# Reading side-chain swaps in a nanobody against GlpE

How does a binder fit a surface where arginines, aromatic rings, acidic groups and exposed backbone lie close together? Nonpolar patches invite cover, yet burying a polar group without a partner is costly. This is the problem posed by a site on the thiosulfate sulfurtransferase GlpE from Gammaproteobacteria. All structures and outcomes here are computed, and none has been checked by experiment.

Target sequence: METFTEITPEQAFELVENEGGTLCDIRDARRYAYSHAQEAFHLTNESYGHLLDEVDYDEPLIIMCYHGVSSRNTAQFLVEQGFEQVYSVKGGFDGWVHAGLPIETAY

Starting nanobody: QVQLQESGGGLVQAGGSLRLSCAASGSNISKYLFDWDRQAPGKQRELVATIFIGGSTMYADSVKGRFTISRDNAKNTVYLQMNSLKPEDTAVYYCNAISDDIEEEDKEYWGQGTQVTVSS

The two are predicted to dock like this:
Amino acid sequence: METFTEITPEQAFELVENEGGTLCDIRDARRYAYSHAQEAFHLTNESYGHLLDEVDYDEPLIIMCYHGVSSRNTAQFLVEQGFEQVYSVKGGFDGWVHAGLPIETAY
Amino acid sequence: QVQLQESGGGLVQAGGSLRLSCAASGSNISKYLFDWDRQAPGKQRELVATIFIGGSTMYADSVKGRFTISRDNAKNTVYLQMNSLKPEDTAVYYCNAISDDIEEEDKEYWGQGTQVTVSS
């Protein structure tokens, strides 16, 4: 059984910038709108169908939550749907901010 | 499980300062990301300040340079220092926490809120 890989925020950034990776933020809408990682796609039950339309199963798919806890469950679900390169970001958005990586803010 | 209690709100003249406290019990604040949110009459609740577990802070543009979020792990308390207050800052202010604990699965904890009223 295939499983996801845990990676650092820096490794996630590299995948997005250099390997065609899609960064998915699974946090609540309010916090996503307030601030999120640059170019992060807000992955919800409602947007999942759009994700399936846009991302090929062999492209890297990187899942980010608040602290790197719930993203592991979502990452494993996506592996079970047939995605071949699924990652969970250690430390979540908290870790992303701590690493000084690019963000977008609404405020 | 953490319980949050805000205090320090009140009535203040424009240009004045207040310091809000969010006292935590039941768990150590070092395990949590904290926000201060506010809700003005007739408006949606908005995040105004965040302190991350790693210690980085973030502010809404409307309060940047005037508000400072901080925490004191020894007192198990998060603070919001609010300077140069404006009538637009009038709202109920809420403390909110999200745990890094796997068993809590990113559960949010909220305080009851404290009223801040800034008179012109």
């Amino acid at each position: 059984m295939e499983t996801f890989t845990e990676i650092t925020p820096e490794q996630a950034f590299e995948l997005v910038e250099n390997e065609g990776g899609t960064l998915c933020d699974i946090r609540d809408a309010r916090r996503y709108a307030y601030s999120h990682a640059q170019e992060a796609f807000h992955l919800t039950n409602e947007s999942y169908g759009h994700l399936l339309d846009e991302v090929d199963y062999d492209e890297p798919l990187i899942i980010m939550c608040y602290h790197g806890v719930s993203s592991r469950n979502t990452a494993q679900f996506l592996v079970e749907q047939g995605f071949e390169q699924v990652y969970s970001v250690k430390g979540g958005f908290d870790g992303w901010v701590h690493a000084g990586l690019p963000i977008e803010t609404a405020y | 499980q953490v319980q949050l209690q805000e205090s320090g709100g009140g009535l203040v003249q424009a240009g004045g300062s207040l310091r809000l406290s969010c006292a935590a019990s039941g768990s150590n604040i070092s395990k949590y990301l904290f926000d201060w949110d506010r809700q003005a009459p007739g408006k949606q609740r908005e995040l105004v300040a965040t302190i991350f577990i790693g210690g980085s802070t973030m502010y809404a543009d409307s309060v940047k340079g005037r508000f400072t979020i901080s925490r004191d792990n020894a007192k198990n308390t998060v603070y919001l220092q609010m300077n140069s207050l404006k009538p637009e800052d009038t709202a109920v202010y809420y403390c909110n926490a999200i745990s890094d604990d796997i068993e809590e699965e990113d559960k949010e904890y909220w305080g009851q809120g404290t009223q801040v009223t800034v008179s012109s």

Numbering runs sequentially along each chain, without an antibody scheme. Swaps are always in the binder, and each variant is made from and compared with the current lead, initially the starting nanobody.

## L33Y and D100I

What follows from a ring in CDR1 and a nonpolar side chain in CDR3?

Prediction: The pair is predicted to be deleterious. Binder L33 and D100 both rest against target H67 in the current lead. The variant has no reliable placement, so its contacts cannot explain the result.

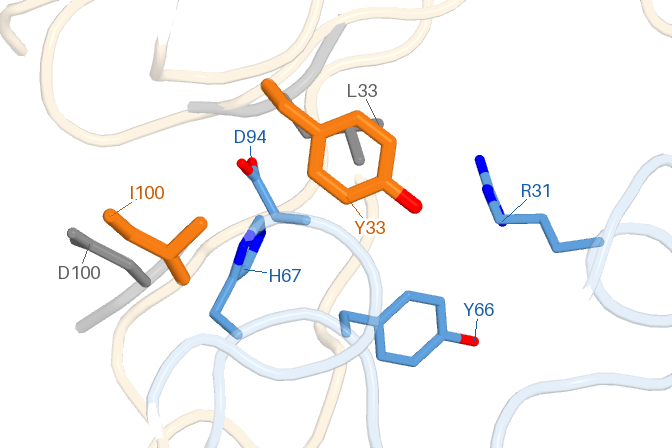
L33Y and D100I are overlaid on the earlier pose near target R31, Y66, H67 and D94, with old side chains gray, new ones orange and target residues blue. Here and below, any dashes link polar atoms that lie close in one sampled model; the discussion ignores those that don't recur across predictions.

## I98M

How does an unbranched side chain fare at this CDR3 position?

Prediction: It is predicted to bind better, and becomes the current lead. Like isoleucine, methionine lies against target R31 and Y66, while binder D100 gains a hydrogen bond to target H67. The more flexible chain may let the loop settle differently.

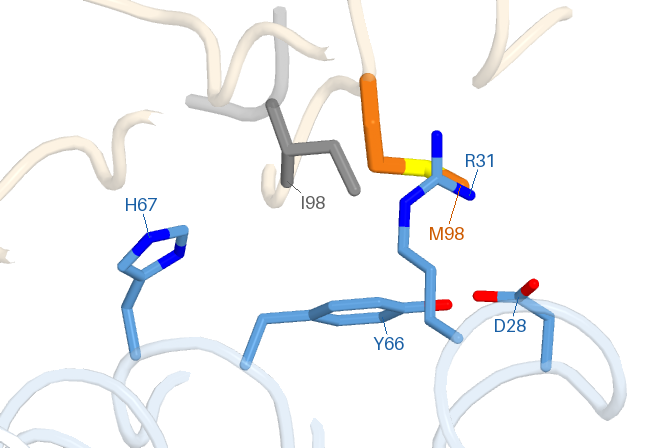
I98M is shown with target D28, R31, Y66 and H67.

## G55F and E108M

What if CDR2 gains a ring while CDR3 gives up a charge?

Prediction: The variant is far inferior by the score. Binder E108 forms salt bridges with target R30 and R31, which methionine only grazes. F55, like glycine, hardly reaches target D94. Lost charge pairing is the likely cost, despite new contacts from binder L33 and L47, but neither swap is tested alone.

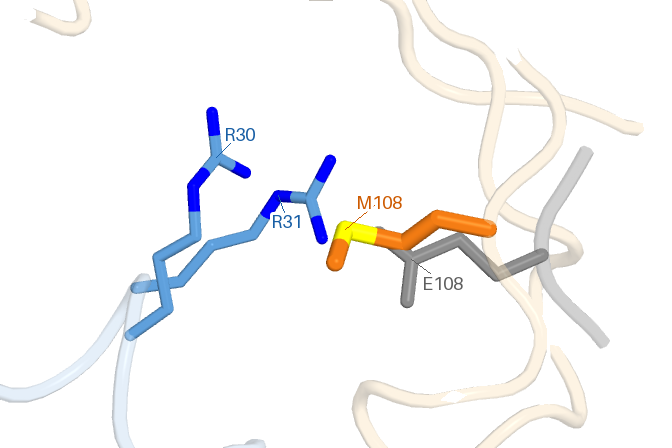
E108M is shown with target R30 and R31.

## D35A and G54E

Can the binder trade an acid in CDR1 for one in CDR2?

Prediction: This is predicted to be strongly deleterious, and no dependable pose emerges. In the current lead, binder D35 pairs with target R30 and R31, and the G54 backbone hydrogen-bonds to target D94. Alanine cannot form salt bridges, and glutamate could repel D94, so either swap might be responsible.

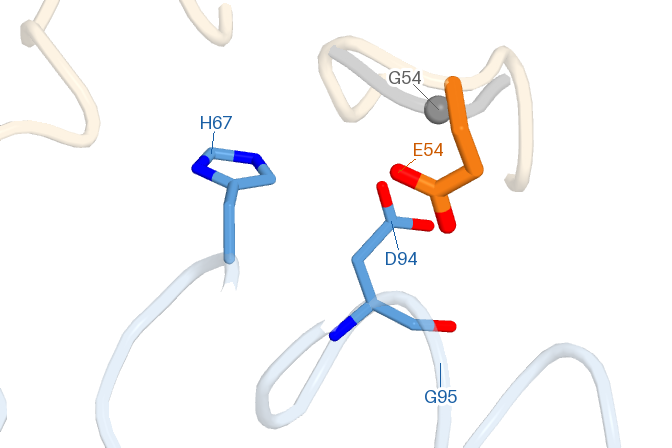
G54E is overlaid on the earlier pose near target H67, D94 and G95.

## F52L

Does leucine stand in for phenylalanine in CDR2?

Prediction: The variant is predicted to bind much worse. Binder F52 sits against target H67, F93 and D94, whereas the leucine variant cannot be placed with confidence. The broad, flat ring probably fills this space in a way leucine cannot.

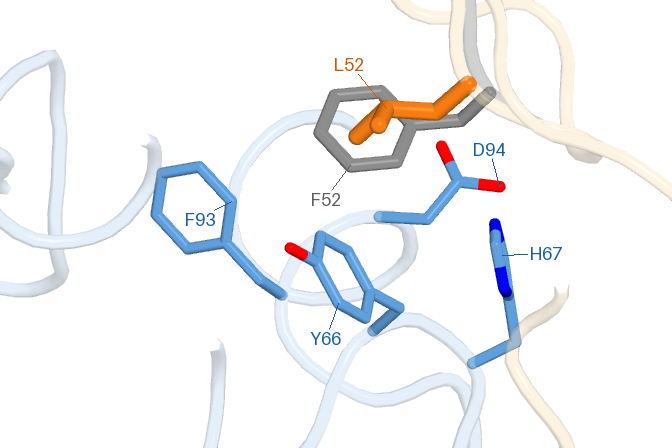
F52L is shown with target Y66, H67, F93 and D94.

## G54A

What does one added methyl group do in CDR2?

Prediction: It is predicted to be deleterious. Position 54 keeps its backbone hydrogen bond to target D94, but binder S56 loses its bonds to that residue, and the I53 backbone switches from target H67 to D94. The methyl seems to shift the loop without offering a polar group in return.

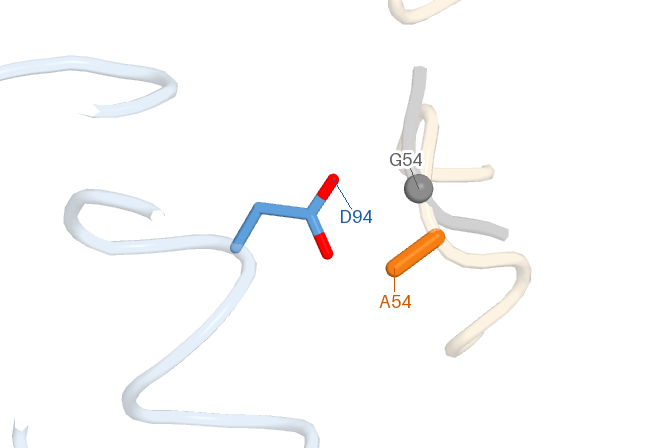
G54A is shown with target D94.

## L33V and G54Q

How does a shorter residue in CDR1 combine with a long amide in CDR2?

Prediction: By the score, the combination is far inferior. Valine keeps leucine's contact with target H67 and exchanges target R31 for Y66. Glutamine hydrogen-bonds to target H98, but glycine's backbone bond to target D94 disappears. Binder F52 and I53 also lose contacts with H67, suggesting a displaced CDR2.

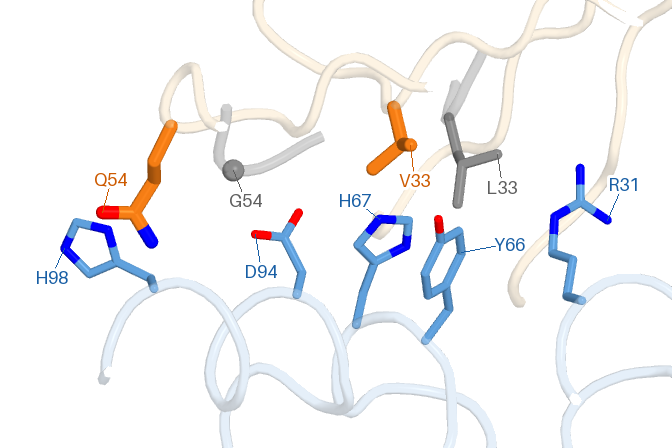
L33V and G54Q are shown with target R31, Y66, H67, D94 and H98.

## I53Y and D100Y

What happens with a tyrosine in both CDR2 and CDR3?

Prediction: Much worse binding is predicted, with no trustworthy pose. Binder I53 and D100 each touch and hydrogen-bond to target H67 in the current lead. The rings may crowd this loop, or the missing carboxylate may be the problem.

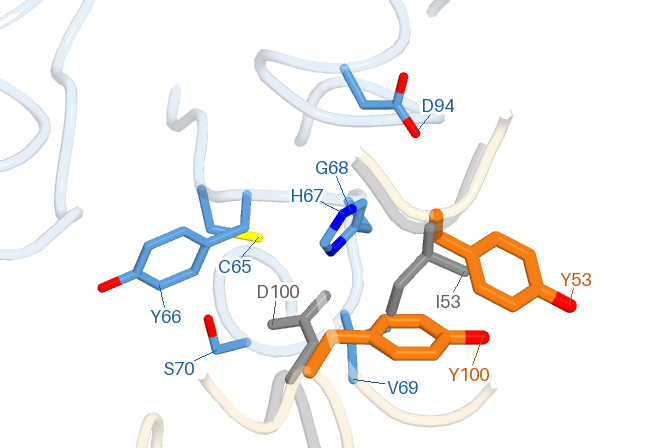
D100Y and I53Y are overlaid on the earlier pose near target C65 through S70 and D94.

## F52V and I53L

How do aliphatic replacements at neighboring CDR2 positions fare?

Prediction: They are predicted to be strongly deleterious, and the placement is uncertain. Binder F52 covers target H67, F93 and D94, with I53 also against H67. Losing the ring is a plausible cause, as with F52L, though I53L may contribute.

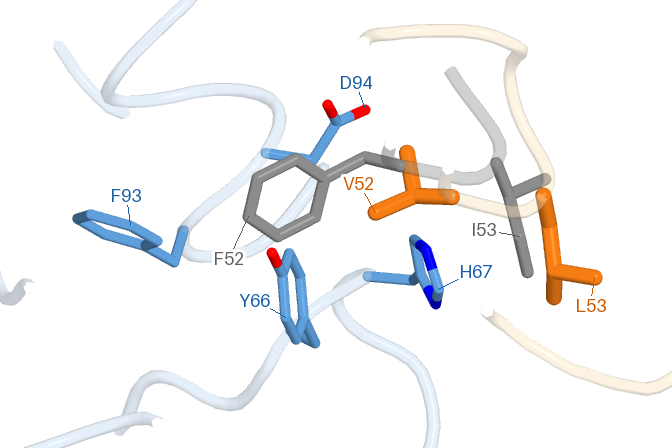
F52V and I53L are shown with target Y66, H67, F93 and D94.

## L33D and F52Y

What comes of an acid in CDR1 and a hydroxyl on the CDR2 ring?

Prediction: This variant is inferior by the score. Aspartate gives up leucine's contact with target R31 and hydrogen-bonds to target H67, but lies near the like charge of target D94. Tyrosine retains target F93 and D94 while leaving H67. Binder I53 and S56 lose hydrogen bonds, which may outweigh the new one.

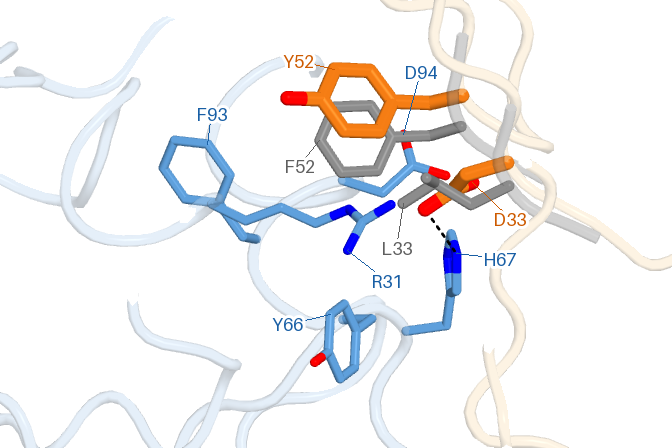
F52Y and L33D are shown with target R31, Y66, H67, F93 and D94.

## L33D and G54S

And if that acid is paired with a serine in CDR2?

Prediction: The pair is predicted to be beneficial, and both swaps enter the current lead. Binder D33 again hydrogen-bonds to target H67 while sitting near target D94. Serine keeps glycine's backbone bond to D94, adds one through its side chain and touches target H98. Binder F52 moves from H67 to target V97, and the I53 backbone from H67 to D94. A small hydroxyl plausibly suits the target's carboxylate, although neither swap is isolated.

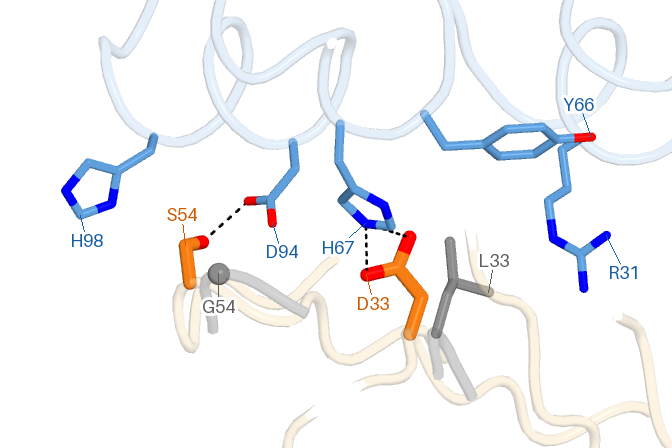
L33D and G54S are shown with target R31, Y66, H67, D94 and H98.

## S56N and M58V

What about an amide and a branched residue farther along CDR2?

Prediction: Together they are predicted to bind worse. Position 56 moves its hydrogen bond from target H98 to D94. Valine meets target Y34 and V97 in place of methionine's S35 and F93. Binder I53 loses its backbone bond to D94 and S54 leaves H98, so the new contacts may come at their neighbors' expense.

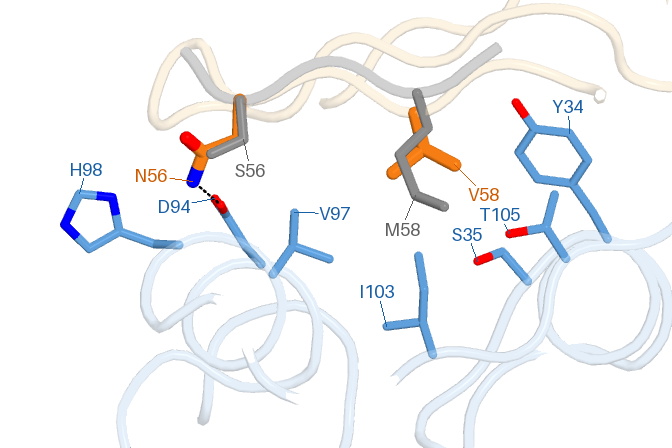
M58V and S56N are shown with target Y34, S35, D94, V97, H98 and I103.

## I53R and M98V

How does a positive charge in CDR2 combine with a compact residue in CDR3?

Prediction: The variant is superior by the score and takes over as the current lead. Both positions keep their partners: target H67 and D94 for R53, target R31 and Y66 for V98. Binder D100 gains contact with target C65 and a hydrogen bond to the G68 backbone, while binder I102 reaches target S70. CDR3 appears to seat more closely, but the credit cannot be divided between the swaps.

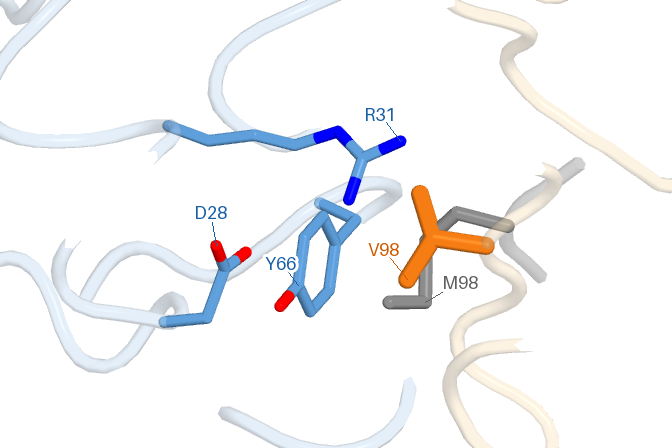
M98V is shown with target D28, R31 and Y66.

## F52L with R53 and S54 in place

Does leucine behave differently with these CDR2 neighbors?

Prediction: It is again predicted to be strongly deleterious. Leucine stays by target D94 and meets Y66, but loses the ring's contacts with target F93 and V97. Binder R53, M58 and V98 also lose contacts, despite a new R53 bond to target H67. The ring probably helps position the surrounding interface.

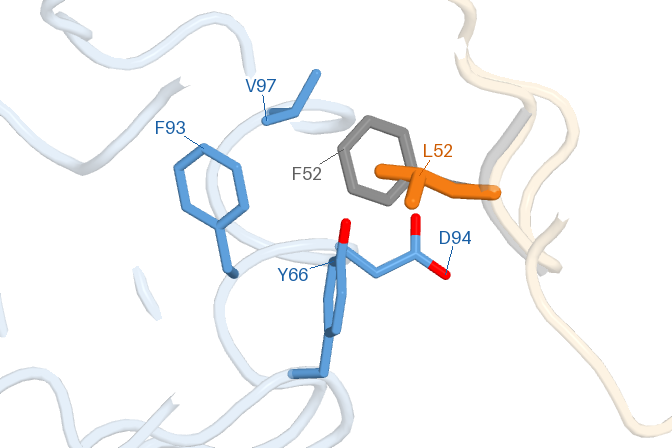
F52L is shown with target Y66, F93, D94 and V97.

## E105G and D106Y

What is the effect of replacing two CDR3 acids that have no lasting target contact?

Prediction: Worse binding is predicted. Glycine remains out of contact and tyrosine reaches target Y66, but binder D100 loses contacts with target C65 and H67. The original residues may support the loop's shape or complement the site's positive charge from a distance.

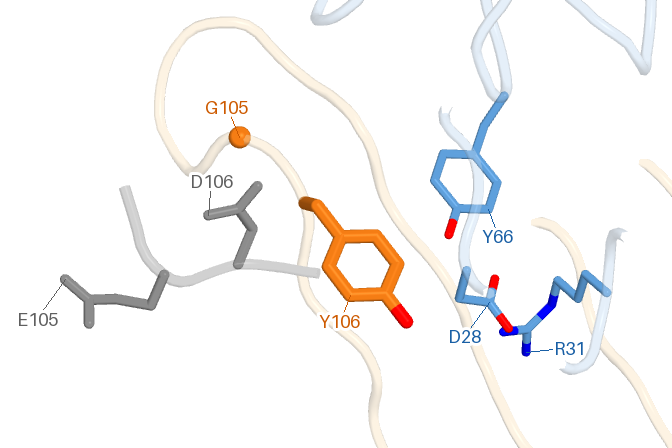
D106Y and E105G are shown with target D28, R31 and Y66.

## D100S and I102P

How does CDR3 respond to a serine and a proline?

Prediction: The result is far inferior by the score. Binder D100 hydrogen-bonds to the target backbone from H67 through S70 and to the S70 side chain, whereas serine merely touches H67. Proline keeps isoleucine's contact with target V69 but loses S70. New contacts from binder D106 apparently cannot replace a carboxylate cradled by backbone amides, though proline may also distort the loop.

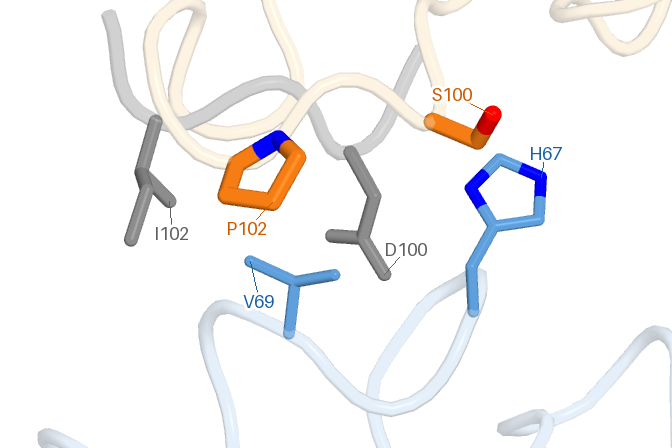
D100S and I102P are shown near target H67 and V69, with the old binder overlaid on the new pose.

## M58L

What does leucine do in place of this CDR2 methionine?

Prediction: It is predicted to be neutral, and the current lead keeps methionine. Both residues touch target Y34 and V97. Leucine trades target S35 and F93 for I103 and a backbone bond to Y34, while binder I102 loses target S70. The gains and losses seem to cancel.

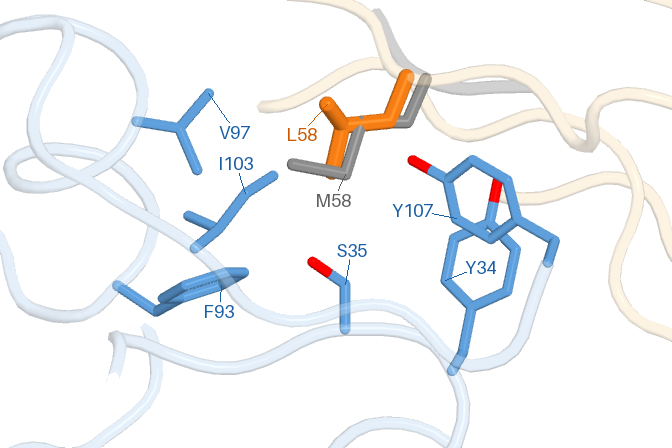
M58L is shown with target Y34, S35, F93, V97, I103 and Y107.

## R53N and D100V

What if a charge is removed from both CDR2 and CDR3?

Prediction: The variant is predicted to bind much worse. Asparagine loses arginine's contact with target H67 and only brushes target D94. Valine touches H67 but makes none of aspartate's hydrogen bonds, even as binder E105 reaches target V69 and S70. Losing D100 is the likely cost, although that position is never changed alone.

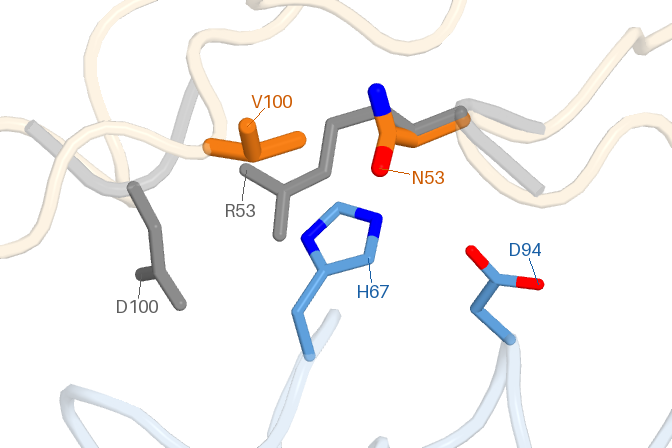
D100V and R53N are shown near target H67 and D94, with the old binder overlaid on the new pose.

## The resulting design

The best design carries L33D, I53R, G54S and I98V, the last reached by way of methionine. It is predicted to bind far better than the starting nanobody, with a confidently modelled interface.

Final sequence: QVQLQESGGGLVQAGGSLRLSCAASGSNISKYDFDWDRQAPGKQRELVATIFRSGSTMYADSVKGRFTISRDNAKNTVYLQMNSLKPEDTAVYYCNAVSDDIEEEDKEYWGQGTQVTVSS

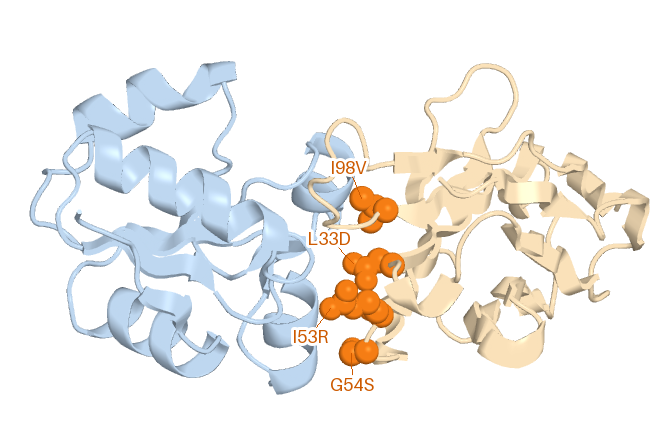
The whole final complex shows the target in pale blue, the binder in pale orange and side chains that differ from the start as orange spheres.

## What this target wants from a binder

The predictions favor acidic side chains facing the target's arginines and the loop from H67 to S70. Binder D35, D37 and E108 pair with target R30, and D35 and E108 also with R31. Binder D100 meets the loop's backbone. Every variant replacing D35, D100 or E108 is predicted to bind worse, though each also carries a second swap.

The clearest preference is for phenylalanine at binder position 52, against target F93, D94 and V97. Nonpolar residues also suit position 98, beside target R31 and Y66, and position 58, where methionine and leucine fare alike. Around target H67 and D94, the favored combination is D33, R53 and a small hydrogen-bonding S54.

The predictions argue against removing the ring at 52, stripping the acids, or placing alanine at 54, and longer side chains there fare poorly in the pairs tried. They also discourage gaining a new contact at the expense of established hydrogen bonds nearby.